A helical glutamate, touched by both antibody chains, sits amid the acidic site considered here on a carrier domain-containing protein from Candidatus Woesebacteria. All structures and binding effects below are computed, not measured.

Target sequence: MDETLNINKIKELLASQIGVEPEDIDEEDFFTEDLHMTPTDLTDFTNVLEKEGFNTAKVDFTEIETVGDLIEALFQHEELK

Starting antibody Fv: VH: EVQLVESGGGLIQPGGSLRLSCAASGFTFSEYAMSWVRQAPGKGLEWVSVIYKKGRSYYADSVKGRFTISRDNSKNTLYLQMSSLRAEDTAVYYCARNYYSWFVYWGQGTMVTVSS VL: DIQMTQSPFTLSASVGDRVTITCRASQSSSFGANWYQQKPGKAPKLLIYASSSLASGVPSRFSGSESGTDFTLTISSLQPEDFATYYCQQKRSSLYTFGQGTKVEIK

Co-folded model of the target and the binder:
Amino acid sequence: MDETLNINKIKELLASQIGVEPEDIDEEDFFTEDLHMTPTDLTDFTNVLEKEGFNTAKVDFTEIETVGDLIEALFQHEELK
Amino acid sequence: EVQLVESGGGLIQPGGSLRLSCAASGFTFSEYAMSWVRQAPGKGLEWVSVIYKKGRSYYADSVKGRFTISRDNSKNTLYLQMSSLRAEDTAVYYCARNYYSWFVYWGQGTMVTVSS
Amino acid sequence: DIQMTQSPFTLSASVGDRVTITCRASQSSSFGANWYQQKPGKAPKLLIYASSSLASGVPSRFSGSESGTDFTLTISSLQPEDFATYYCQQKRSSLYTFGQGTKVEIK
Repeated sequence: MDETLNINKIKELLASQIGVEPEDIDEEDFFTEDLHMTPTDLTDFTNVLEKEGFNTAKVDFTEIETVGDLIEALFQHEELK
Repeated sequence: EVQLVESGGGLIQPGGSLRLSCAASGFTFSEYAMSWVRQAPGKGLEWVSVIYKKGRSYYADSVKGRFTISRDNSKNTLYLQMSSLRAEDTAVYYCARNYYSWFVYWGQGTMVTVSS
Repeated sequence: DIQMTQSPFTLSASVGDRVTITCRASQSSSFGANWYQQKPGKAPKLLIYASSSLASGVPSRFSGSESGTDFTLTISSLQPEDFATYYCQQKRSSLYTFGQGTKVEIK
């Protein structure tokens, strides 16, 4: 339950960062080619996540290509089909 | 119910080519990454390739340059075009649906035998 | 490349035994490890995802853990249906790697 709220919060923060609606963000989206984010944009988003209480210390962002990669690296998720 | 059904396996000579298909149903195929995973007789699982919903693809080093993964979202079908086949490519080939870093749904596999 | 080294390769056990299978990744990763069960002639079945979370319908006698690059699958009390081959698996940078497998056989 709390994990589902956290995933929704990540999508809301990301949507706000890039100027889209949360519904337009899919776990399979690539930050670069689908969301059109630069490496600087992703770094800026890391700061947003930390300000909202997410722990990014264990995340190797060189391994993160999709929104789902980030979600998995930040925490476990059990609620998806 | 989610179903994945592989087809196109068979006996082929070294150096030959073969195209595998995986028919998907019971889910929105276009929204998921898909993988091929193989298993040589009596051996372990080996991931082969993944294709993401818009076509970006990755390959294991053992098949890079010889295999091409593709998808047709209008037909709910995943493909694996295999060329320059070698004896070590002999395996059951599974189609699997990616979800985060794991595979919940698998087909029953199709057998590819590469032998002189 | 990530290498996943499983041990043991073969394990003989009796019903009721506690079984532990270990998997070591050659490099650290931002992702956990996943565990699969496979019976002869069948496709693999997901047991554990993200190192320690049980997949839907998996009995609670299965558990997983991680410490650094070491991952462990435990079956607390082996049942007749648990005789199978077990694989660990991890993702790193859109590449996926399975361990070599551990066959659990009846003693």

Numbering runs sequentially along each chain and follows no antibody scheme. Antibody residues are marked heavy or light, and unmarked residues belong to the target.

Round 1 combines heavy Y52I with light S30L/R92Y. Heavy Y52 rests against F30 and T66, light S30 hydrogen-bonds to D60 and E63, and light R92 forms a salt bridge with E63. Predicted binding after these edits is much weaker than at the start, and they are discarded. The isoleucine meets E28, while the leucine and tyrosine lie against E63. Trading polar side-chain bonds for nonpolar contact probably suits this acidic patch poorly, though no edit is isolated.

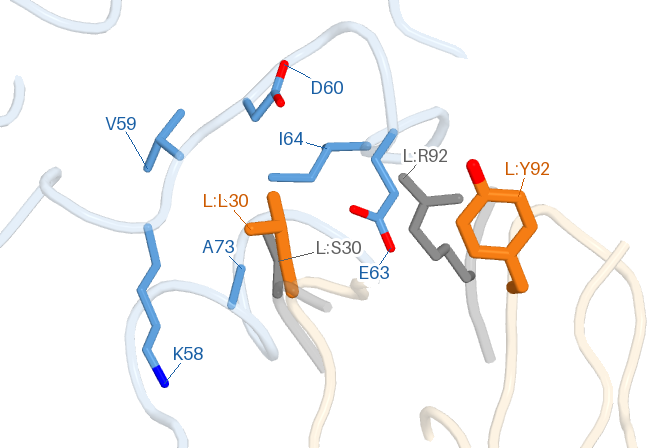
Light S30L/R92Y near K58, D60, E63 and I64, with old side chains gray, new ones orange and target residues blue. Dashes in these pictures mark polar contacts in a single prediction; a bond that most other predictions lack is treated as absent in the text.

Round 2 makes light S93K in CDR-L3, where the serine only grazes T62, E63 and E65. Modelled binding strength seems higher than for the starting design, and the edit is kept. The lysine lies against E63 and the pose shifts, bringing heavy Y52 from F30 onto E27 and E28. A positive charge plausibly complements the nearby glutamates.

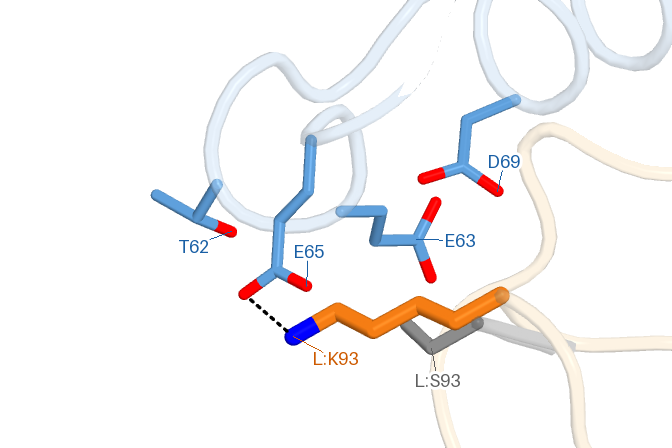
Light S93K near T62, E63, E65 and D69, with the old binder laid onto the new pose.

Round 3 makes heavy W102R, replacing a CDR-H3 tryptophan that leans on F75. The prediction reads as a probable gain in affinity over the best design so far, and the edit is carried forward. The arginine pairs with E3, and light K91 gains a salt bridge to D69. Charge pairing appears to be worth more here than the aromatic contact.

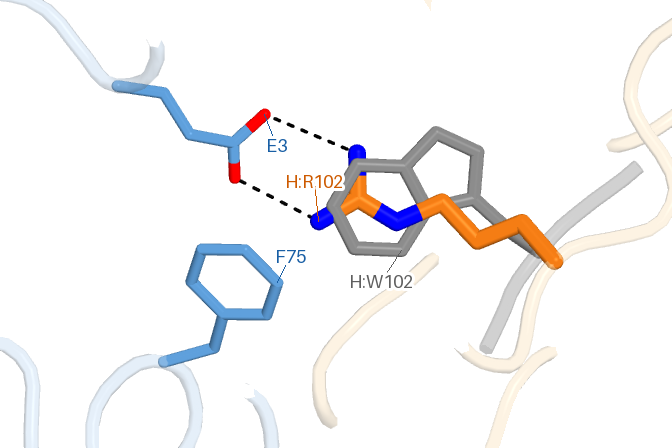
Heavy W102R beside E3 and F75.

Round 4 tries heavy Y58H at a CDR-H2 tyrosine that brushes F30. Binding drops in the model, so the tyrosine stays. The histidine finds no lasting contact, and light S30 loses a hydrogen bond to E63. These small changes do not clearly explain the loss.

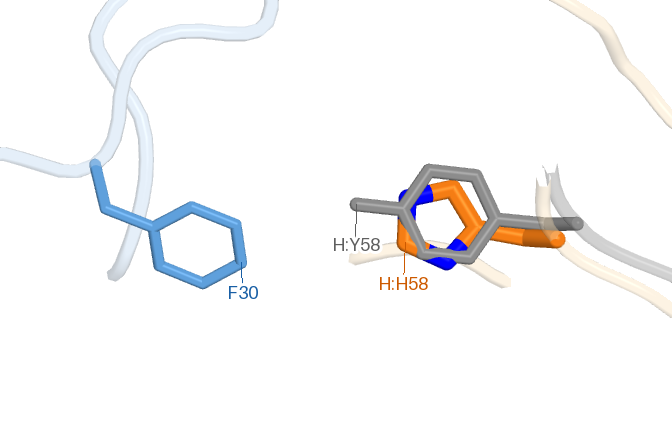
Heavy Y58H beside F30.

Round 5 joins heavy Y99W/S101D with light S28D. Heavy Y99 skims E3, T4 and I7, heavy S101 hydrogen-bonds to E72, and light S28 hardly reaches E63. Computed binding after these edits is stronger, and all three are kept. The tryptophan settles on I7, the heavy aspartate retains the backbone bond to E72 and touches F75, and the light aspartate remains peripheral. A larger ring covering hydrophobic I7 may help, but the credit cannot be assigned.

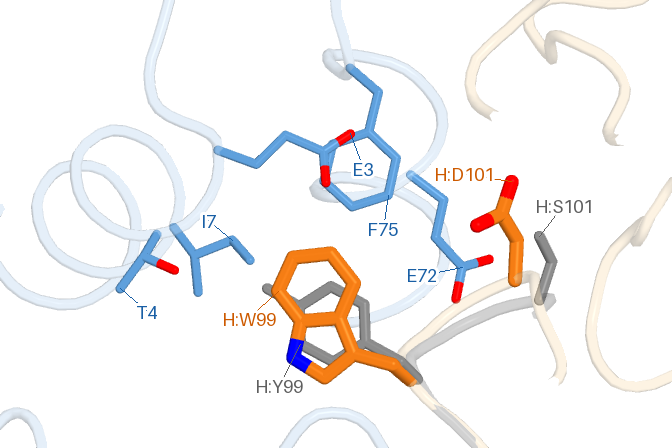
Heavy Y99W/S101D with E3, T4, I7, E72 and F75.

Round 6 combines heavy Y100L with light G32E/Y49R. Heavy Y100 nestles among I7, E27, I71, E72 and F75, light G32 grazes H77, and light Y49, in the framework, rests on E3. Predicted binding strength seems far lower than for the best design so far, which stands. The leucine holds only E27 and E72, the glutamate meets Q76, and the arginine pairs with E3. Lost hydrophobic contact at heavy 100 is a likely cause, although the light edits may contribute.

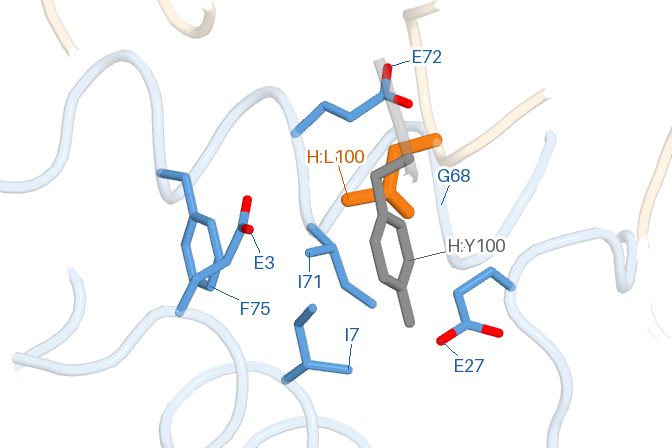
Heavy Y100L among I7, E27, I71, E72 and F75.

Round 7 makes light S52M in CDR-L2, where the serine is just within reach of H77. The model suggests no real difference in affinity, and the edit is not adopted. The methionine lies along H77, E78 and E79, but this polar stretch near the target's terminus may offer little to a nonpolar side chain.

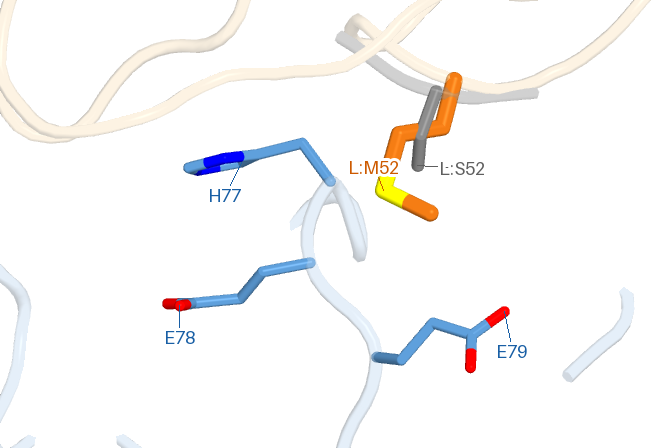
Light S52M beside H77, E78 and E79.

Round 8 tries heavy R56E. This CDR-H2 arginine bonds to the E28 backbone, lies against F30 and forms a salt bridge with D34. Modelled binding falls sharply, and the arginine is retained. The glutamate loses those contacts and sits near E33 in a shifted pose. Replacing attraction with like-charge repulsion is the likely reason.

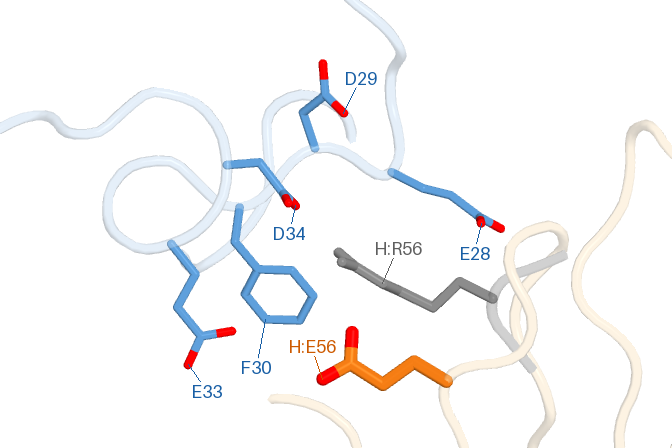
Heavy R56E with E28, D29, F30, E33 and D34.

Round 9 combines heavy Y52N/D101Y with light G32Q. Heavy Y52 covers E27 and E28, heavy D101 contacts E72 and F75, and light G32 skims H77. Predicted binding after these edits is much weaker, and none is kept. The asparagine hydrogen-bonds to E28, D29 and D34, the tyrosine to G68, and the glutamine's backbone to E72. However, the pose moves and heavy K53 loses its bonds to D26 and E28, so the new bonds may come at the expense of a better arrangement.

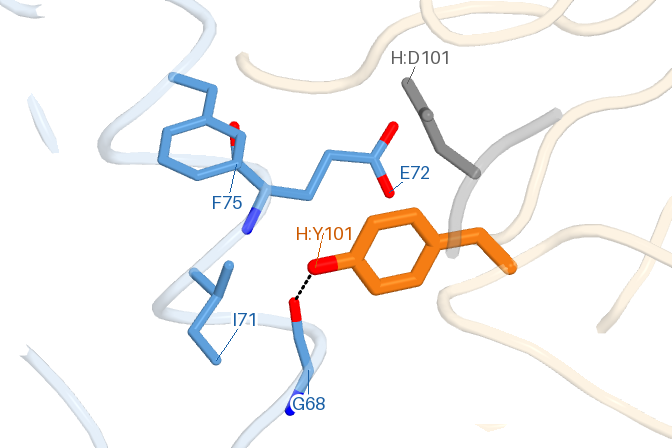
Heavy D101Y with G68, I71, E72 and F75.

Round 10 joins heavy Y58Q/Y100R with light R92Y. Heavy Y100 occupies its patch around I7 and I71, while heavy Y58 and light R92 only brush F30 and E63, respectively. Computed binding strength seems far below that of the best design so far, and the edits are dropped. The arginine forms salt bridges with E3, E27 and E72, the glutamine has no stable partner, and the tyrosine meets E63. The pose shifts and heavy K54 releases D26. Added charge pairs apparently cannot offset the combined disruption.

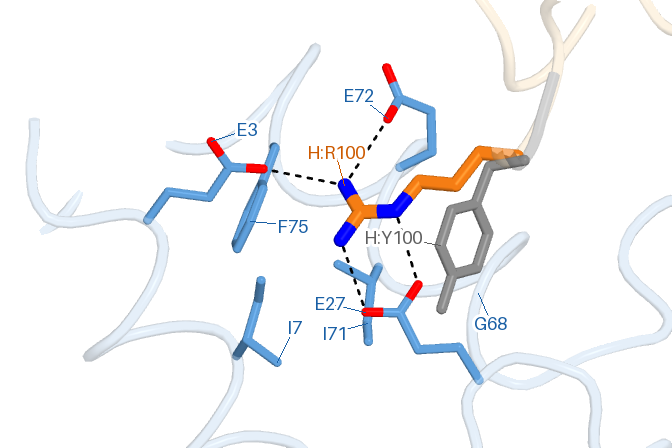
Heavy Y100R among E3, I7, E27, I71 and E72, with the old binder laid onto the new pose.

Round 11 makes heavy Y52V alone, removing the ring that spans E27 and E28. The prediction points to a large loss in affinity, so the tyrosine remains. The valine reaches only E28, and in the altered pose heavy W99 leaves I7 and heavy R56 loses its bond to E28. The ring probably helps seat the heavy chain, which also fits the isoleucine and asparagine variants.

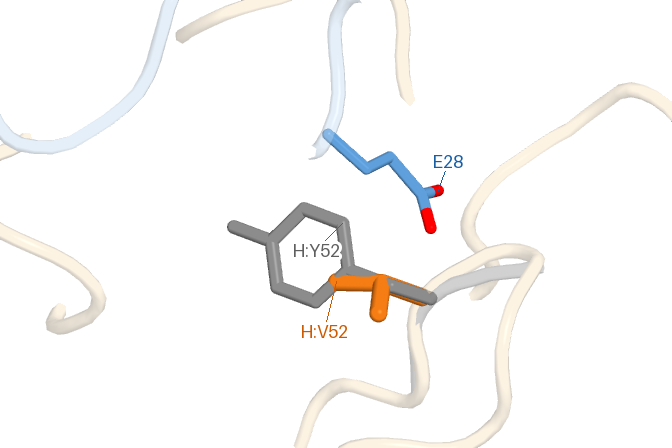
Heavy Y52V beside E28, with the old binder laid onto the new pose.

Round 12 tries light G32Q by itself, at the CDR-L1 glycine bordering H77. Binding holds about steady in the model, and the glycine stays. The glutamine rests on H77, but light S30 loses its bond to H77 and light K91 its bridge to D69, perhaps cancelling any benefit. This suggests that the heavy edits drive the loss in round 9.

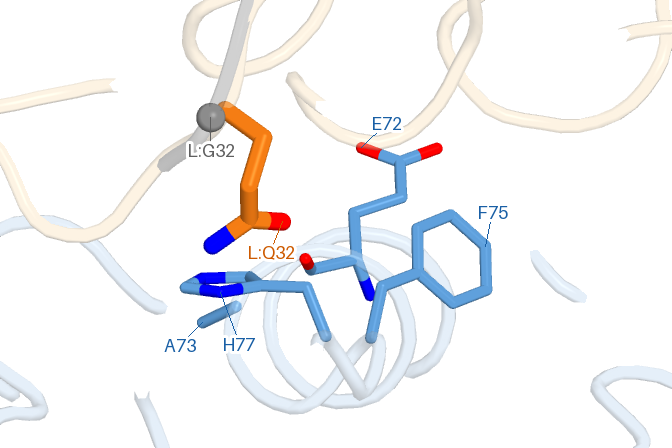
Light G32Q with E72, A73, F75 and H77.

Round 13 makes heavy A33Y in CDR-H1, where the alanine scarcely contacts E27. Predicted binding after the edit is much weaker, and it is set aside. The tyrosine presses on E28 and the pose changes, pulling heavy Y52 off E27 and loosening heavy K53 and heavy K54 against D26. The ring probably crowds a close-fitting spot.

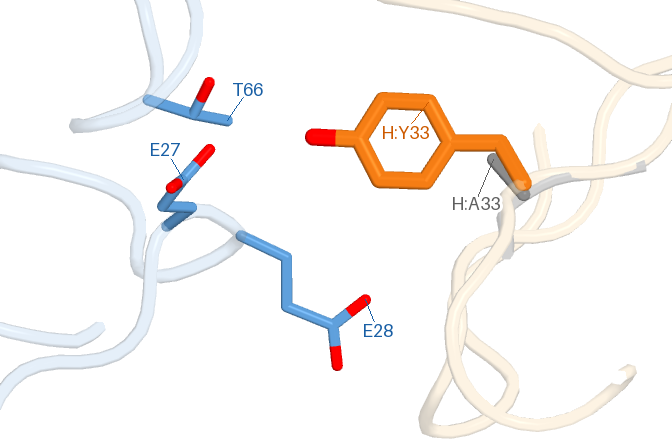
Heavy A33Y near E27, E28 and T66, with the old binder laid onto the new pose.

Round 14 makes light G32L, again at the glycine that grazes H77. Modelled binding strength seems level with the best design so far, which is retained. The leucine touches F75 and H77, while E3 gains a bond from heavy W99 and loses contact with light Y49. The position appears to accept a neutral side chain without rewarding it.

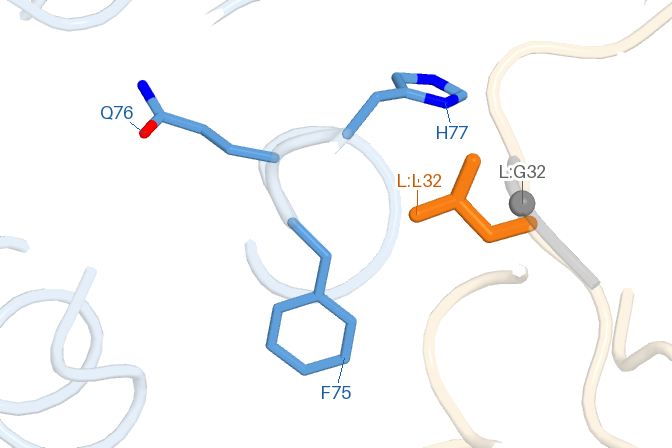
Light G32L beside F75, Q76 and H77.

Round 15 makes heavy Y58S/Y100F/D101S. Heavy Y58 skims F30, heavy Y100 contacts I7, E27, I71, E72 and F75, and heavy D101 lies against E72 and F75. The computed result is probably a large loss in affinity, and the edits are rejected. Heavy S58 makes no lasting contact, heavy F100 gains G68 but loses E27 and F75, and heavy S101 hydrogen-bonds to E72. The hydroxyl of heavy Y100 may matter, but round 4 shows that replacing heavy Y58 can itself be costly.

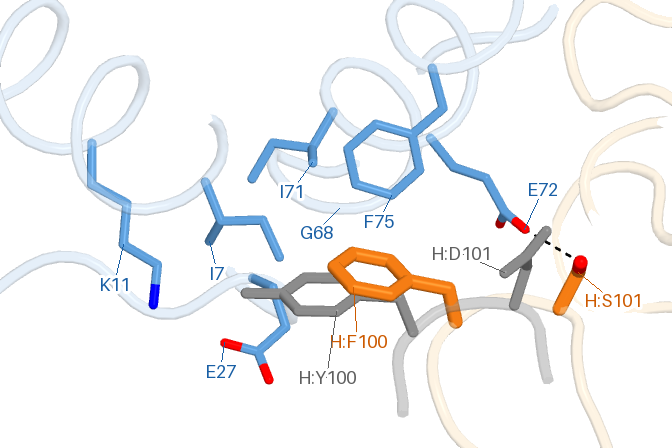
Heavy Y100F/D101S among I7, E27, G68, I71, E72 and F75.

The best design overall carries heavy Y99W/S101D/W102R and light S28D/S93K. It is predicted to bind far better than the start, with a confidently modelled interface.

Final Fv: VH: EVQLVESGGGLIQPGGSLRLSCAASGFTFSEYAMSWVRQAPGKGLEWVSVIYKKGRSYYADSVKGRFTISRDNSKNTLYLQMSSLRAEDTAVYYCARNWYDRFVYWGQGTMVTVSS VL: DIQMTQSPFTLSASVGDRVTITCRASQDSSFGANWYQQKPGKAPKLLIYASSSLASGVPSRFSGSESGTDFTLTISSLQPEDFATYYCQQKRKSLYTFGQGTKVEIK

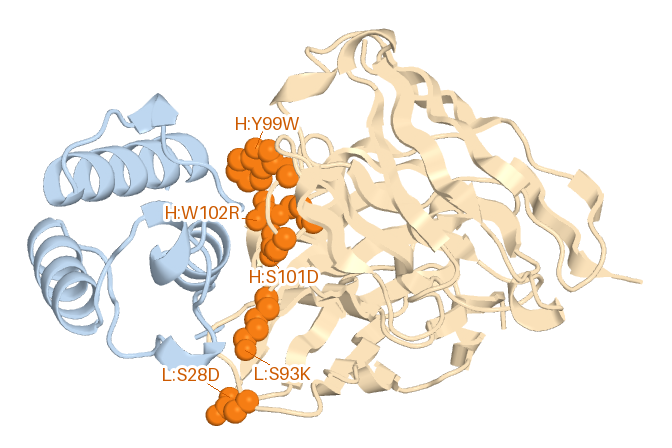
The final complex, with the target pale blue, the binder pale orange and side chains that differ from the start as orange spheres.

The predictions favor positive side chains facing this target's acids: heavy K53, K54 and R56 at the target's D26, D29 and D34, heavy R102 at E3, light K91 at D69 and E72, and light K93 at E63 and E65. Between them, they favor aromatic rings, with heavy Y52 across E27 and E28 and, on the evidence of combined edits only, heavy W99 and heavy Y100 on the patch formed by I7, I71 and F75. They also support keeping heavy A33 small, heavy Y58 a tyrosine and, less certainly, light S30 polar. The changes to avoid are an acid at heavy 56, a bulky ring at heavy 33, and replacement of the tyrosines at heavy 52 and heavy 100. Extra contact around H77 from light 32 or light 52 brings no predicted gain.